# Substitutions in a minibinder against an actinomycete transcriptional regulator

The surface covered by the binder lies mostly near the C-terminus of the target, a transcriptional regulator from Actinomycetes. It comprises a helical stretch, the loops and tail around it, and the edge of a nearby strand. An 85-residue minibinder lays two helices across it. All structures and binding outcomes described here are computed, with no affinity measurements behind them.

Target sequence: MLSTLALAALARPLRLNEDDCDLLFRLAGNEPPGADRIAMVVRASVLRLVLDRMVDLPALVLSAKSDVLAWNPMAAALLGDFSRWPPARRNIVWQAFLGNGPNRVVLAPEDIDTITATWVASLHAARARYPADPGLQRLITELRTGSPRFERLWAERRAGHLRNTRKIIDHPDLGCLILDCDTLLVPDSDQTVVVYSAAPGTSEAGALELLRVTGTEQFTDLRP

Starting binder sequence: MSEREAFEAFREILRAVRAALRAFREAVRELYEEIDEDDELSPELKEEMKDLIIEQAEELREEVKKLLIKLYKDYVRMARRERRR

Structure prediction before any mutation:
Amino acid sequence: MLSTLALAALARPLRLNEDDCDLLFRLAGNEPPGADRIAMVVRASVLRLVLDRMVDLPALVLSAKSDVLAWNPMAAALLGDFSRWPPARRNIVWQAFLGNGPNRVVLAPEDIDTITATWVASLHAARARYPADPGLQRLITELRTGSPRFERLWAERRAGHLRNTRKIIDHPDLGCLILDCDTLLVPDSDQTVVVYSAAPGTSEAGALELLRVTGTEQFTDLRP
Amino acid sequence: MSEREAFEAFREILRAVRAALRAFREAVRELYEEIDEDDELSPELKEEMKDLIIEQAEELREEVKKLLIKLYKDYVRMARRERRR
Repeated sequence: MLSTLALAALARPLRLNEDDCDLLFRLAGNEPPGADRIAMVVRASVLRLVLDRMVDLPALVLSAKSDVLAWNPMAAALLGDFSRWPPARRNIVWQAFLGNGPNRVVLAPEDIDTITATWVASLHAARARYPADPGLQRLITELRTGSPRFERLWAERRAGHLRNTRKIIDHPDLGCLILDCDTLLVPDSDQTVVVYSAAPGTSEAGALELLRVTGTEQFTDLRP
Repeated sequence: MSEREAFEAFREILRAVRAALRAFREAVRELYEEIDEDDELSPELKEEMKDLIIEQAEELREEVKKLLIKLYKDYVRMARRERRR
């Protein structure tokens, strides 16, 4: 494993830009120079384990600025395949305020203000912790200039809370699903796992079981 | 049929279909490997046959999916009627 000093010495002769340099350090198992940057890969092994073992529930891992870093097959079946978007567009907040494509997540009218205020508050917290992160700076600038609603919420600086919320999913095959959406925190990590679930015996629980059967076992995976 | 009985029937169908799809997937995998390992088929024909079996298997899976979605919608309608009683 290359030392931090050795990795830094490689970045200049190889003419790596900042994002490529950060990727190089993460692939080598080291922190990048300027370790005040938001990690764009799943860092905690427990987050990866939870994601891999939670095969019956849709789950995804979020970065400190709400990028979708990883997701399980159930999440793809429920929410759509995030790999269709470039990594810069795999951001829950960006998609909610600026996204033009299909978005299966519909915010209930009674929850819109609370959920959006919580997302904006999380970006304020991310900026306080990572003031020099260029990806975060770009995200905030895009949201503020592109969405008058985001700009108003940003300026208000309302306190947000991590709370369990219900989400409405407008599924193309199954119709409207009202699911519980929970955020799991890991001590000493700024990455989180978001999990969708339904109470046993509900039609939503049946929908999740159907997605497990039909949406996660494809034959195209047989190709090498 | 009560709401609970309808739910349990729907879950039982899902379990049976999942088991059948897994068995079918395994059979398709075995056939794929047999074609790939064949000594007498040209490489071009191997690829065509492998493409065909994957395509046919996916078409069957899509038809099963359509049937399960229809059953789910029927179950949801039945469950909503029972709640009104």

Each variant is built from and compared with the baseline, the best design up to that point. Substitutions are always in the binder, and residues numbered above 85 belong to the target.

## Leu14→Tyr + Tyr32→Phe

Leu14→Tyr + Tyr32→Phe is predicted to bind worse than the baseline. In the binder's first helix, Leu14 rests against the target's Glu209 and Leu210, and Tyr32 against Pro224. The variant cannot be placed reliably, so its contacts are unknown. A ring may be too bulky at position 14, although either change could be responsible.

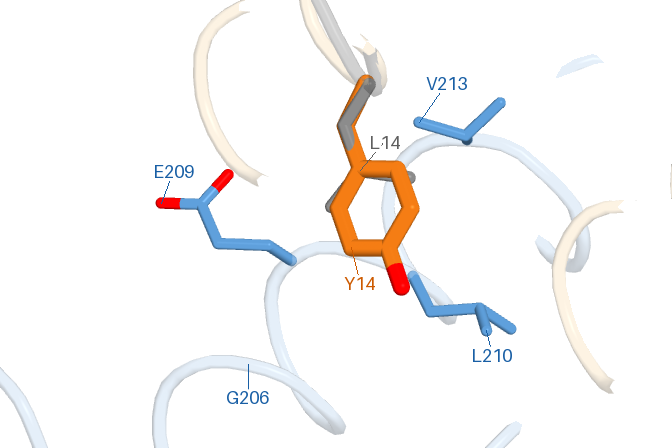
Leu14→Tyr near the target's Glu209, Leu210 and Val213, with the old side chain gray, the new one orange and target residues blue. Each close-up shows one of several predicted models, with close polar atoms joined by dashes; some don't hold up in repeat predictions, and the text doesn't count them.

## Asp51→Ser + Tyr72→Glu

Relative to the baseline, Asp51→Ser + Tyr72→Glu makes the predicted interaction much weaker. Both sites lie in the second helix. Asp51 forms a salt bridge with Arg223, while Tyr72 covers Leu174, Gly206, Ala207 and Leu210 and hydrogen-bonds to the Ser203 backbone. No dependable pose emerges, plausibly because serine removes a charge partner and glutamate brings charge to a nonpolar patch.

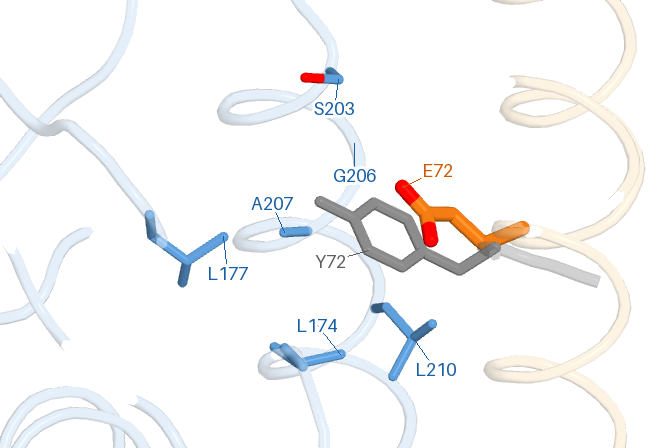
Tyr72→Glu among the target's Leu174, Ser203, Ala207 and Leu210.

## Arg18→Tyr + Tyr32→Trp + Tyr72→Phe

Arg18→Tyr + Tyr32→Trp + Tyr72→Phe seems to hurt predicted binding. Tyr18, in the first helix, still touches Arg212 and Val213 and removes a like-charge pairing with the former, but gives up the salt bridge to Glu217. Trp32 stays on Pro224. Phe72 covers the same patch as tyrosine without its hydrogen bond. The lost polar interactions may explain the decline.

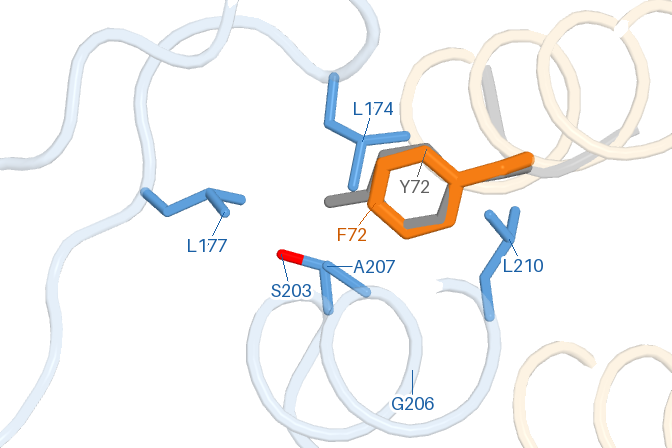
Tyr72→Phe beside the target's Leu174, Ser203, Gly206, Ala207 and Leu210.

## Phe7→Tyr + Arg11→Ser

Predicted affinity rises with Phe7→Tyr + Arg11→Ser, and this variant becomes the baseline. Near the start of the first helix, Tyr7 retains the contact with Gly201 and adds Ala205. Ser11 replaces arginine's salt bridge to Glu209 with a hydrogen bond, while Tyr72 loses touch with Gly206. A short polar residue may let this end sit more snugly, but the two contributions cannot be separated.

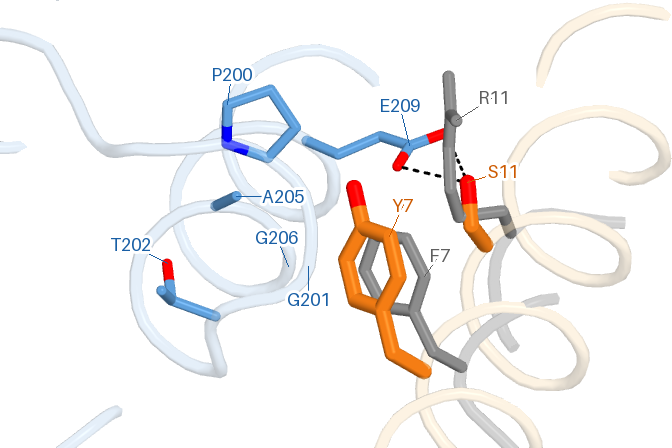
Phe7→Tyr + Arg11→Ser facing the target's Gly201, Ala205 and Glu209.

## Ala57→Asn + Glu58→Pro + Arg61→Met + Tyr72→Asp

Ala57→Asn + Glu58→Pro + Arg61→Met + Tyr72→Asp is predicted to bind far worse. In the baseline, Ala57, Glu58 and Arg61 line the second helix against Phe219. Glu58 hydrogen-bonds to the backbone of Phe219 and Thr220, and Arg61 to that of Thr214. The variant's placement is uncertain. Proline and methionine cannot reproduce those bonds, proline may distort the helix, and aspartate again offers charge to the nonpolar patch.

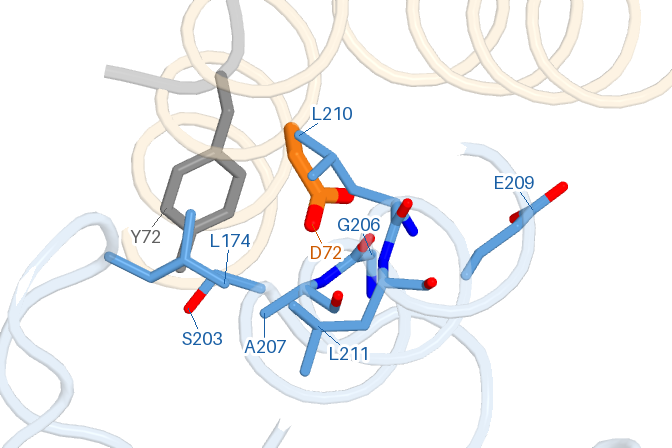
Tyr72→Asp, overlaid on the earlier design's pose, near the target's Leu174, Ala207 and Leu210.

## Ser11→His + Ile54→Gln

Ser11→His + Ile54→Gln weakens the modelled interaction. His11 touches Glu209 without serine's hydrogen bond. In the second helix, Ile54 lies against Phe219, Thr220, Leu222 and Arg223, whereas glutamine touches Thr220 and hydrogen-bonds to Arg223. New salt bridges, Arg25 to Asp221 and Glu47 to Arg223, apparently fail to compensate for the lost bond and nonpolar contact.

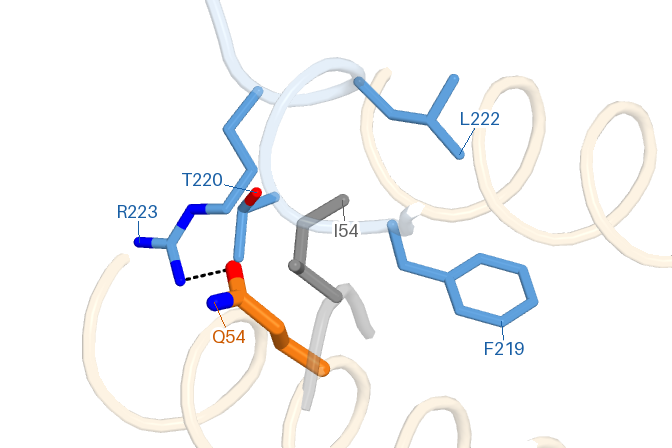
Ile54→Gln beside the target's Phe219, Thr220, Leu222 and Arg223.

## Tyr75→Phe + Ala79→Met + Arg83→Ala

Tyr75→Phe + Ala79→Met + Arg83→Ala seems to help predicted binding and is carried forward. Toward the end of the second helix, Phe75 stays on Ser203, Met79 reaches Thr202 where alanine had no lasting contact, and Ala83 gives up a marginal contact with Ser203. Elsewhere, Arg18 no longer lies against the similarly charged Arg212. Both the longer reach and the reduced repulsion could contribute.

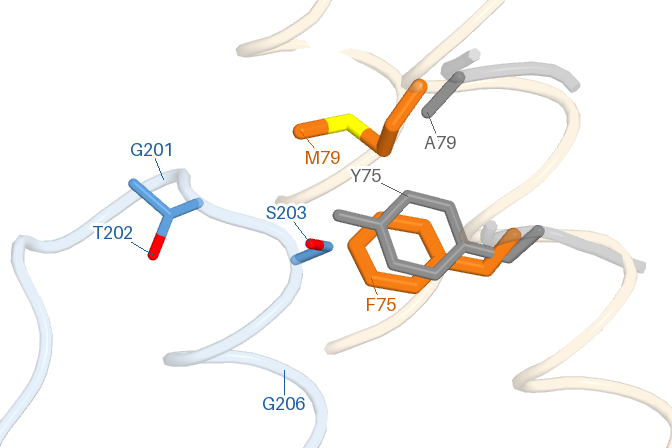
Tyr75→Phe + Ala79→Met next to the target's Thr202 and Ser203.

## Ala6→Val + Val28→Ile + Leu45→Glu + Ile54→Val

Computed affinity goes up with Ala6→Val + Val28→Ile + Leu45→Glu + Ile54→Val, giving a new baseline. Positions 6 and 45 make no persistent target contact before or after. Ile28, in the first helix, keeps Leu222 but loses Phe219, and Val54 shifts from Thr220 and Leu222 to Arg223. Glu47 gains a salt bridge with Arg223, and Phe75 reaches Gly206. The target's tail may settle more favorably, but the contacts single out no cause.

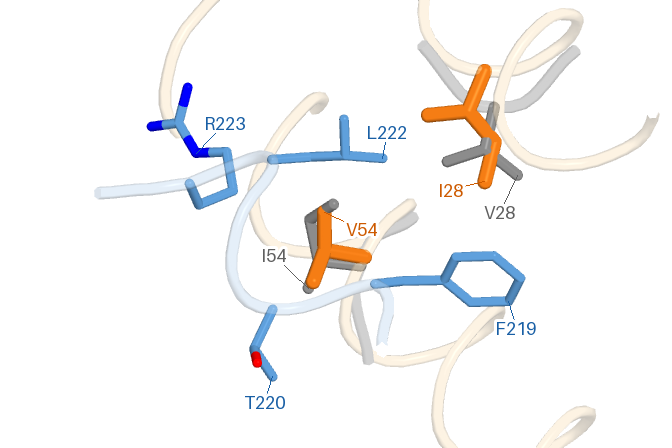
Ile54→Val + Val28→Ile around the target's Phe219, Thr220, Leu222 and Arg223.

## Phe24→Leu + Arg29→Glu + Lys73→His

Phe24→Leu + Arg29→Glu + Lys73→His is predicted to be about equivalent to the baseline, which stays in place. In the first helix, Leu24 preserves the contact with Phe219, while Glu29 only grazes Leu222, on which arginine rested. In the second, Lys73 scarcely reaches Asp173, but histidine hydrogen-bonds to its backbone and touches Leu174. Such gains may be offset by Glu47 and Asp51 losing their salt bridges to Arg223.

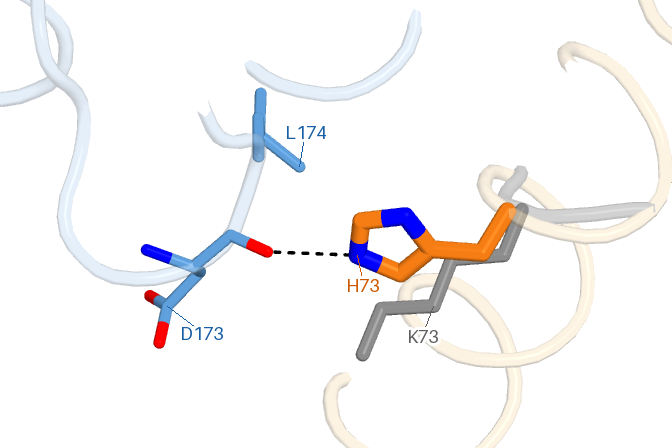
Lys73→His beside the target's Asp173 and Leu174.

## Leu14→Arg + Glu47→Lys + Asp51→Tyr + Met79→Thr

Relative to the baseline, Leu14→Arg + Glu47→Lys + Asp51→Tyr + Met79→Thr makes the predicted interaction far weaker. Arg14 keeps Glu209 but loses Leu210, and Thr79 no longer reaches Thr202. Lys47 and Tyr51 exchange salt bridges with Arg223 for contact with Pro224, only faint in tyrosine's case. Losses at both ends and the middle of the interface probably add up.

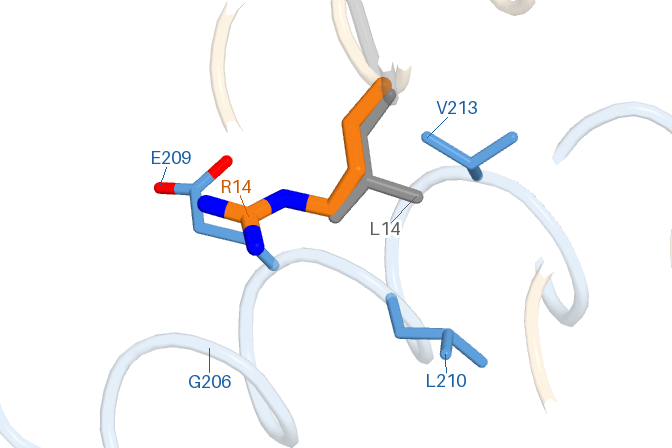
Leu14→Arg near the target's Glu209, Leu210 and Val213.

## Ser11→Val + Leu14→Lys + Phe24→Arg + Lys73→His

Ser11→Val + Leu14→Lys + Phe24→Arg + Lys73→His seems to hurt predicted binding severely, and no reliable complex emerges. Valine cannot supply serine's hydrogen bond to Glu209, while Lys14 and Arg24 put charges where nonpolar side chains met Leu210 and Phe219. His73 also appeared in a neutral variant, making the other substitutions likelier causes.

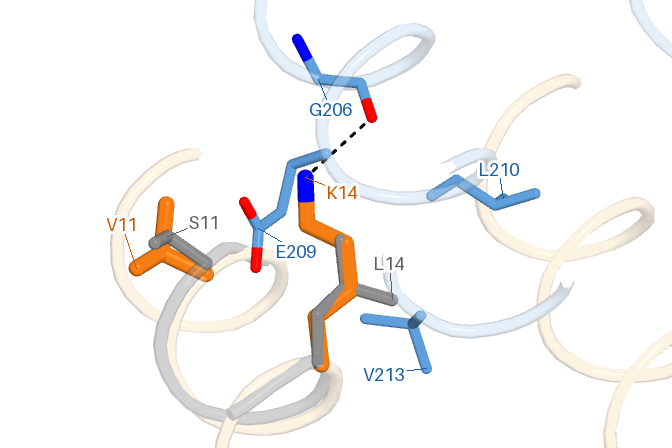
Leu14→Lys + Ser11→Val facing the target's Gly206, Glu209 and Leu210.

## Tyr7→Arg + Arg25→Gln + Leu68→Tyr

Predicted affinity falls sharply with Tyr7→Arg + Arg25→Gln + Leu68→Tyr. In the baseline, Arg25 extends from the first helix to hydrogen-bond with the Gln218 backbone, lie along Phe219 and Leu222, and pair with Asp221. Glutamine is shorter and uncharged. Arg7 removes the ring over Gly201 and Ala205, and Tyr68 may crowd Thr214, which leucine touches from the second helix. Without a trustworthy pose, these explanations remain tentative.

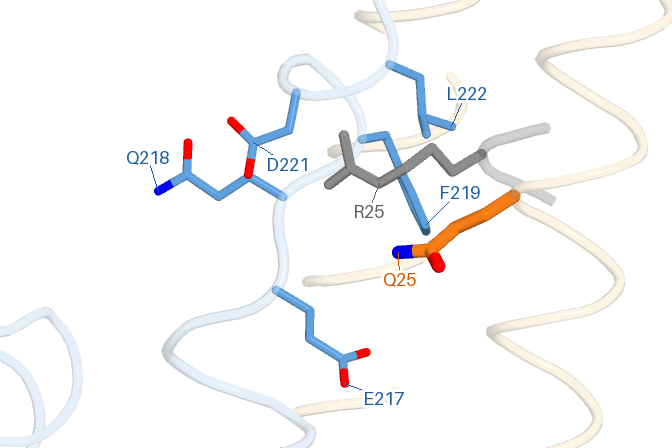
Arg25→Gln near the target's Gln218, Phe219, Asp221 and Leu222.

## Ser11→Pro + Arg18→Gln

Ser11→Pro + Arg18→Gln is predicted to bind far worse than the baseline. Pro11 loses the hydrogen bond to Glu209. Gln18 keeps Val213 and hydrogen-bonds to Arg212, but forfeits the Glu217 salt bridge. Tyr7 also leaves Gly201 and Ala205, suggesting that proline disturbs the start of the helix.

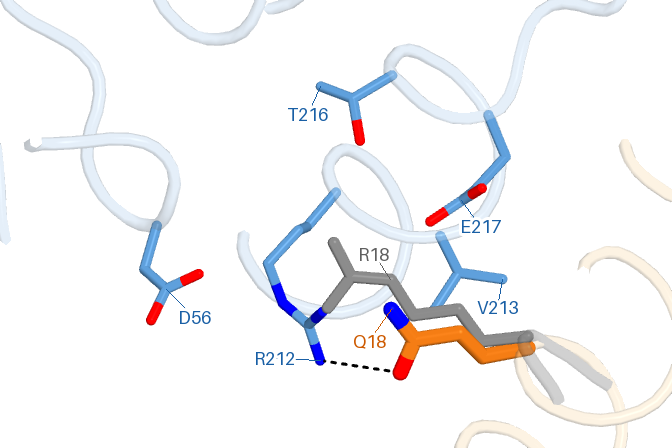
Arg18→Gln among the target's Arg212, Val213 and Glu217.

## Phe24→Trp + Phe75→Trp

Phe24→Trp + Phe75→Trp makes the modelled interaction weaker. Trp24 remains on Phe219, and Trp75 adds Thr202 to Ser203 and Gly206. However, Met79 loses Thr202, Glu58 loses its bond to the Thr220 backbone, and Arg18 and Arg22 approach the positive Arg212. The larger rings may displace useful neighboring interactions.

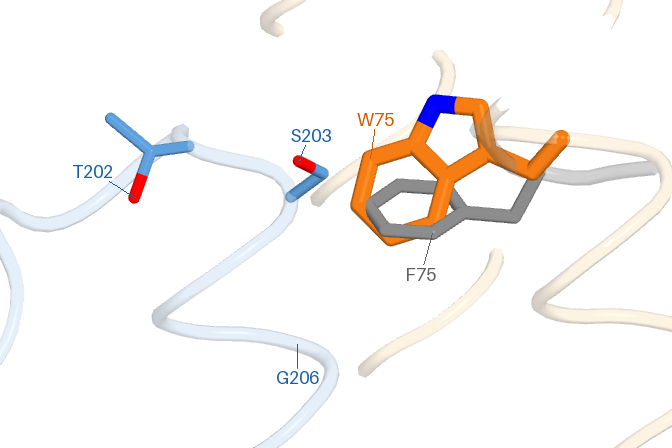
Phe75→Trp against the target's Thr202, Ser203 and Gly206.

## Phe24→Leu + Tyr32→Asn

Phe24→Leu + Tyr32→Asn seems to matter little for predicted binding, and the baseline is retained. Leucine again maintains contact with Phe219, now joined by Ile28. Asn32 only brushes Leu222, whereas tyrosine lay against Leu222 and Arg223, and Glu47 loses its salt bridge. Neither aromatic ring appears essential in this setting.

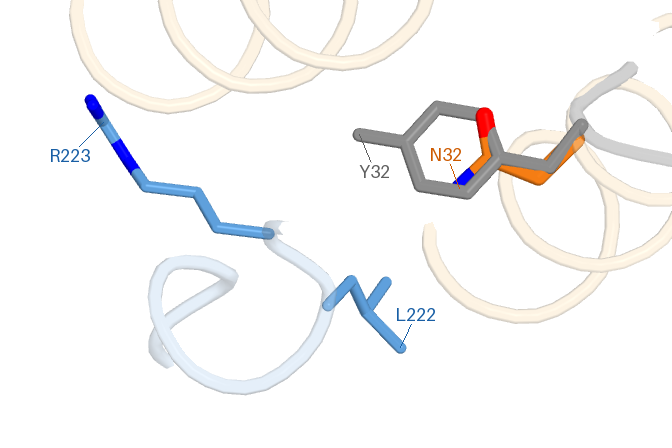
Tyr32→Asn near the target's Leu222 and Arg223.

## Leu14→Val + Arg29→Leu + Arg61→Met + Leu68→Arg

Computed affinity drops steeply with Leu14→Val + Arg29→Leu + Arg61→Met + Leu68→Arg. Val14 retains Glu209 and Leu210, but Leu29 has only a loose contact with Leu222. Met61 touches Thr214 and Phe219 without arginine's backbone hydrogen bond. Arg68 reaches Leu210, hydrogen-bonds to Thr214 and forms a salt bridge with Asp173, while Lys65 loses its own bridge to that residue. Arg68 may therefore mainly replace an existing interaction, leaving the other losses uncompensated.

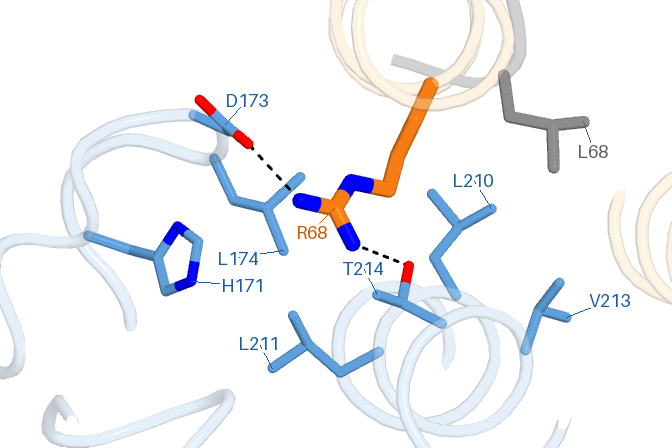
Leu68→Arg among the target's Asp173, Leu210 and Thr214.

## The resulting design and the target's preferences

The best design combines Phe7→Tyr + Arg11→Ser, Tyr75→Phe + Ala79→Met + Arg83→Ala, and Ala6→Val + Val28→Ile + Leu45→Glu + Ile54→Val. It is predicted to bind far better than the starting design, with a confidently modelled interface.

Final binder sequence: MSEREVYEAFSEILRAVRAALRAFREAIRELYEEIDEDDELSPEEKEEMKDLIVEQAEELREEVKKLLIKLYKDFVRMMRREARR

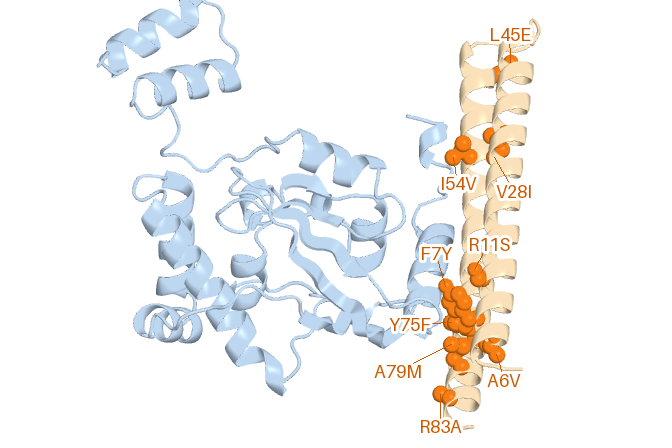
The final complex, with the target pale blue, the binder pale orange and side chains that differ from the start as orange spheres.

Because substitutions come in groups, the preferences at individual positions are inferred. Along the target's helical stretch and adjoining loop and strand, the predictions favor nonpolar or aromatic coverage: Tyr7 over Gly201 and Ala205, Leu14 against Leu210, Tyr72 across Leu174, Ala207 and Leu210, Phe75 on Ser203 and Gly206, and Met79 on Thr202. A small hydrogen-bonding residue at position 11 suits Glu209.

Along the tail, they favor nonpolar side chains at binder positions 24, 28 and 54, with phenylalanine or leucine facing Phe219. Arg25, Glu58 and Arg61 supply hydrogen bonds to the target's backbone. Complementary charges complete the surface: Arg18 and Arg22 for Glu217, Arg25 for Asp221, Lys65 for Asp173, and Glu47 and Asp51 for Arg223. Position 32 appears more tolerant.

The predictions argue against charge at positions 14, 24 and 72, proline within either helix, and larger rings at 24 and 75 together. They also discourage replacing Leu14 or Leu68, or giving up the polar interactions of Arg18, Arg25 and Arg61.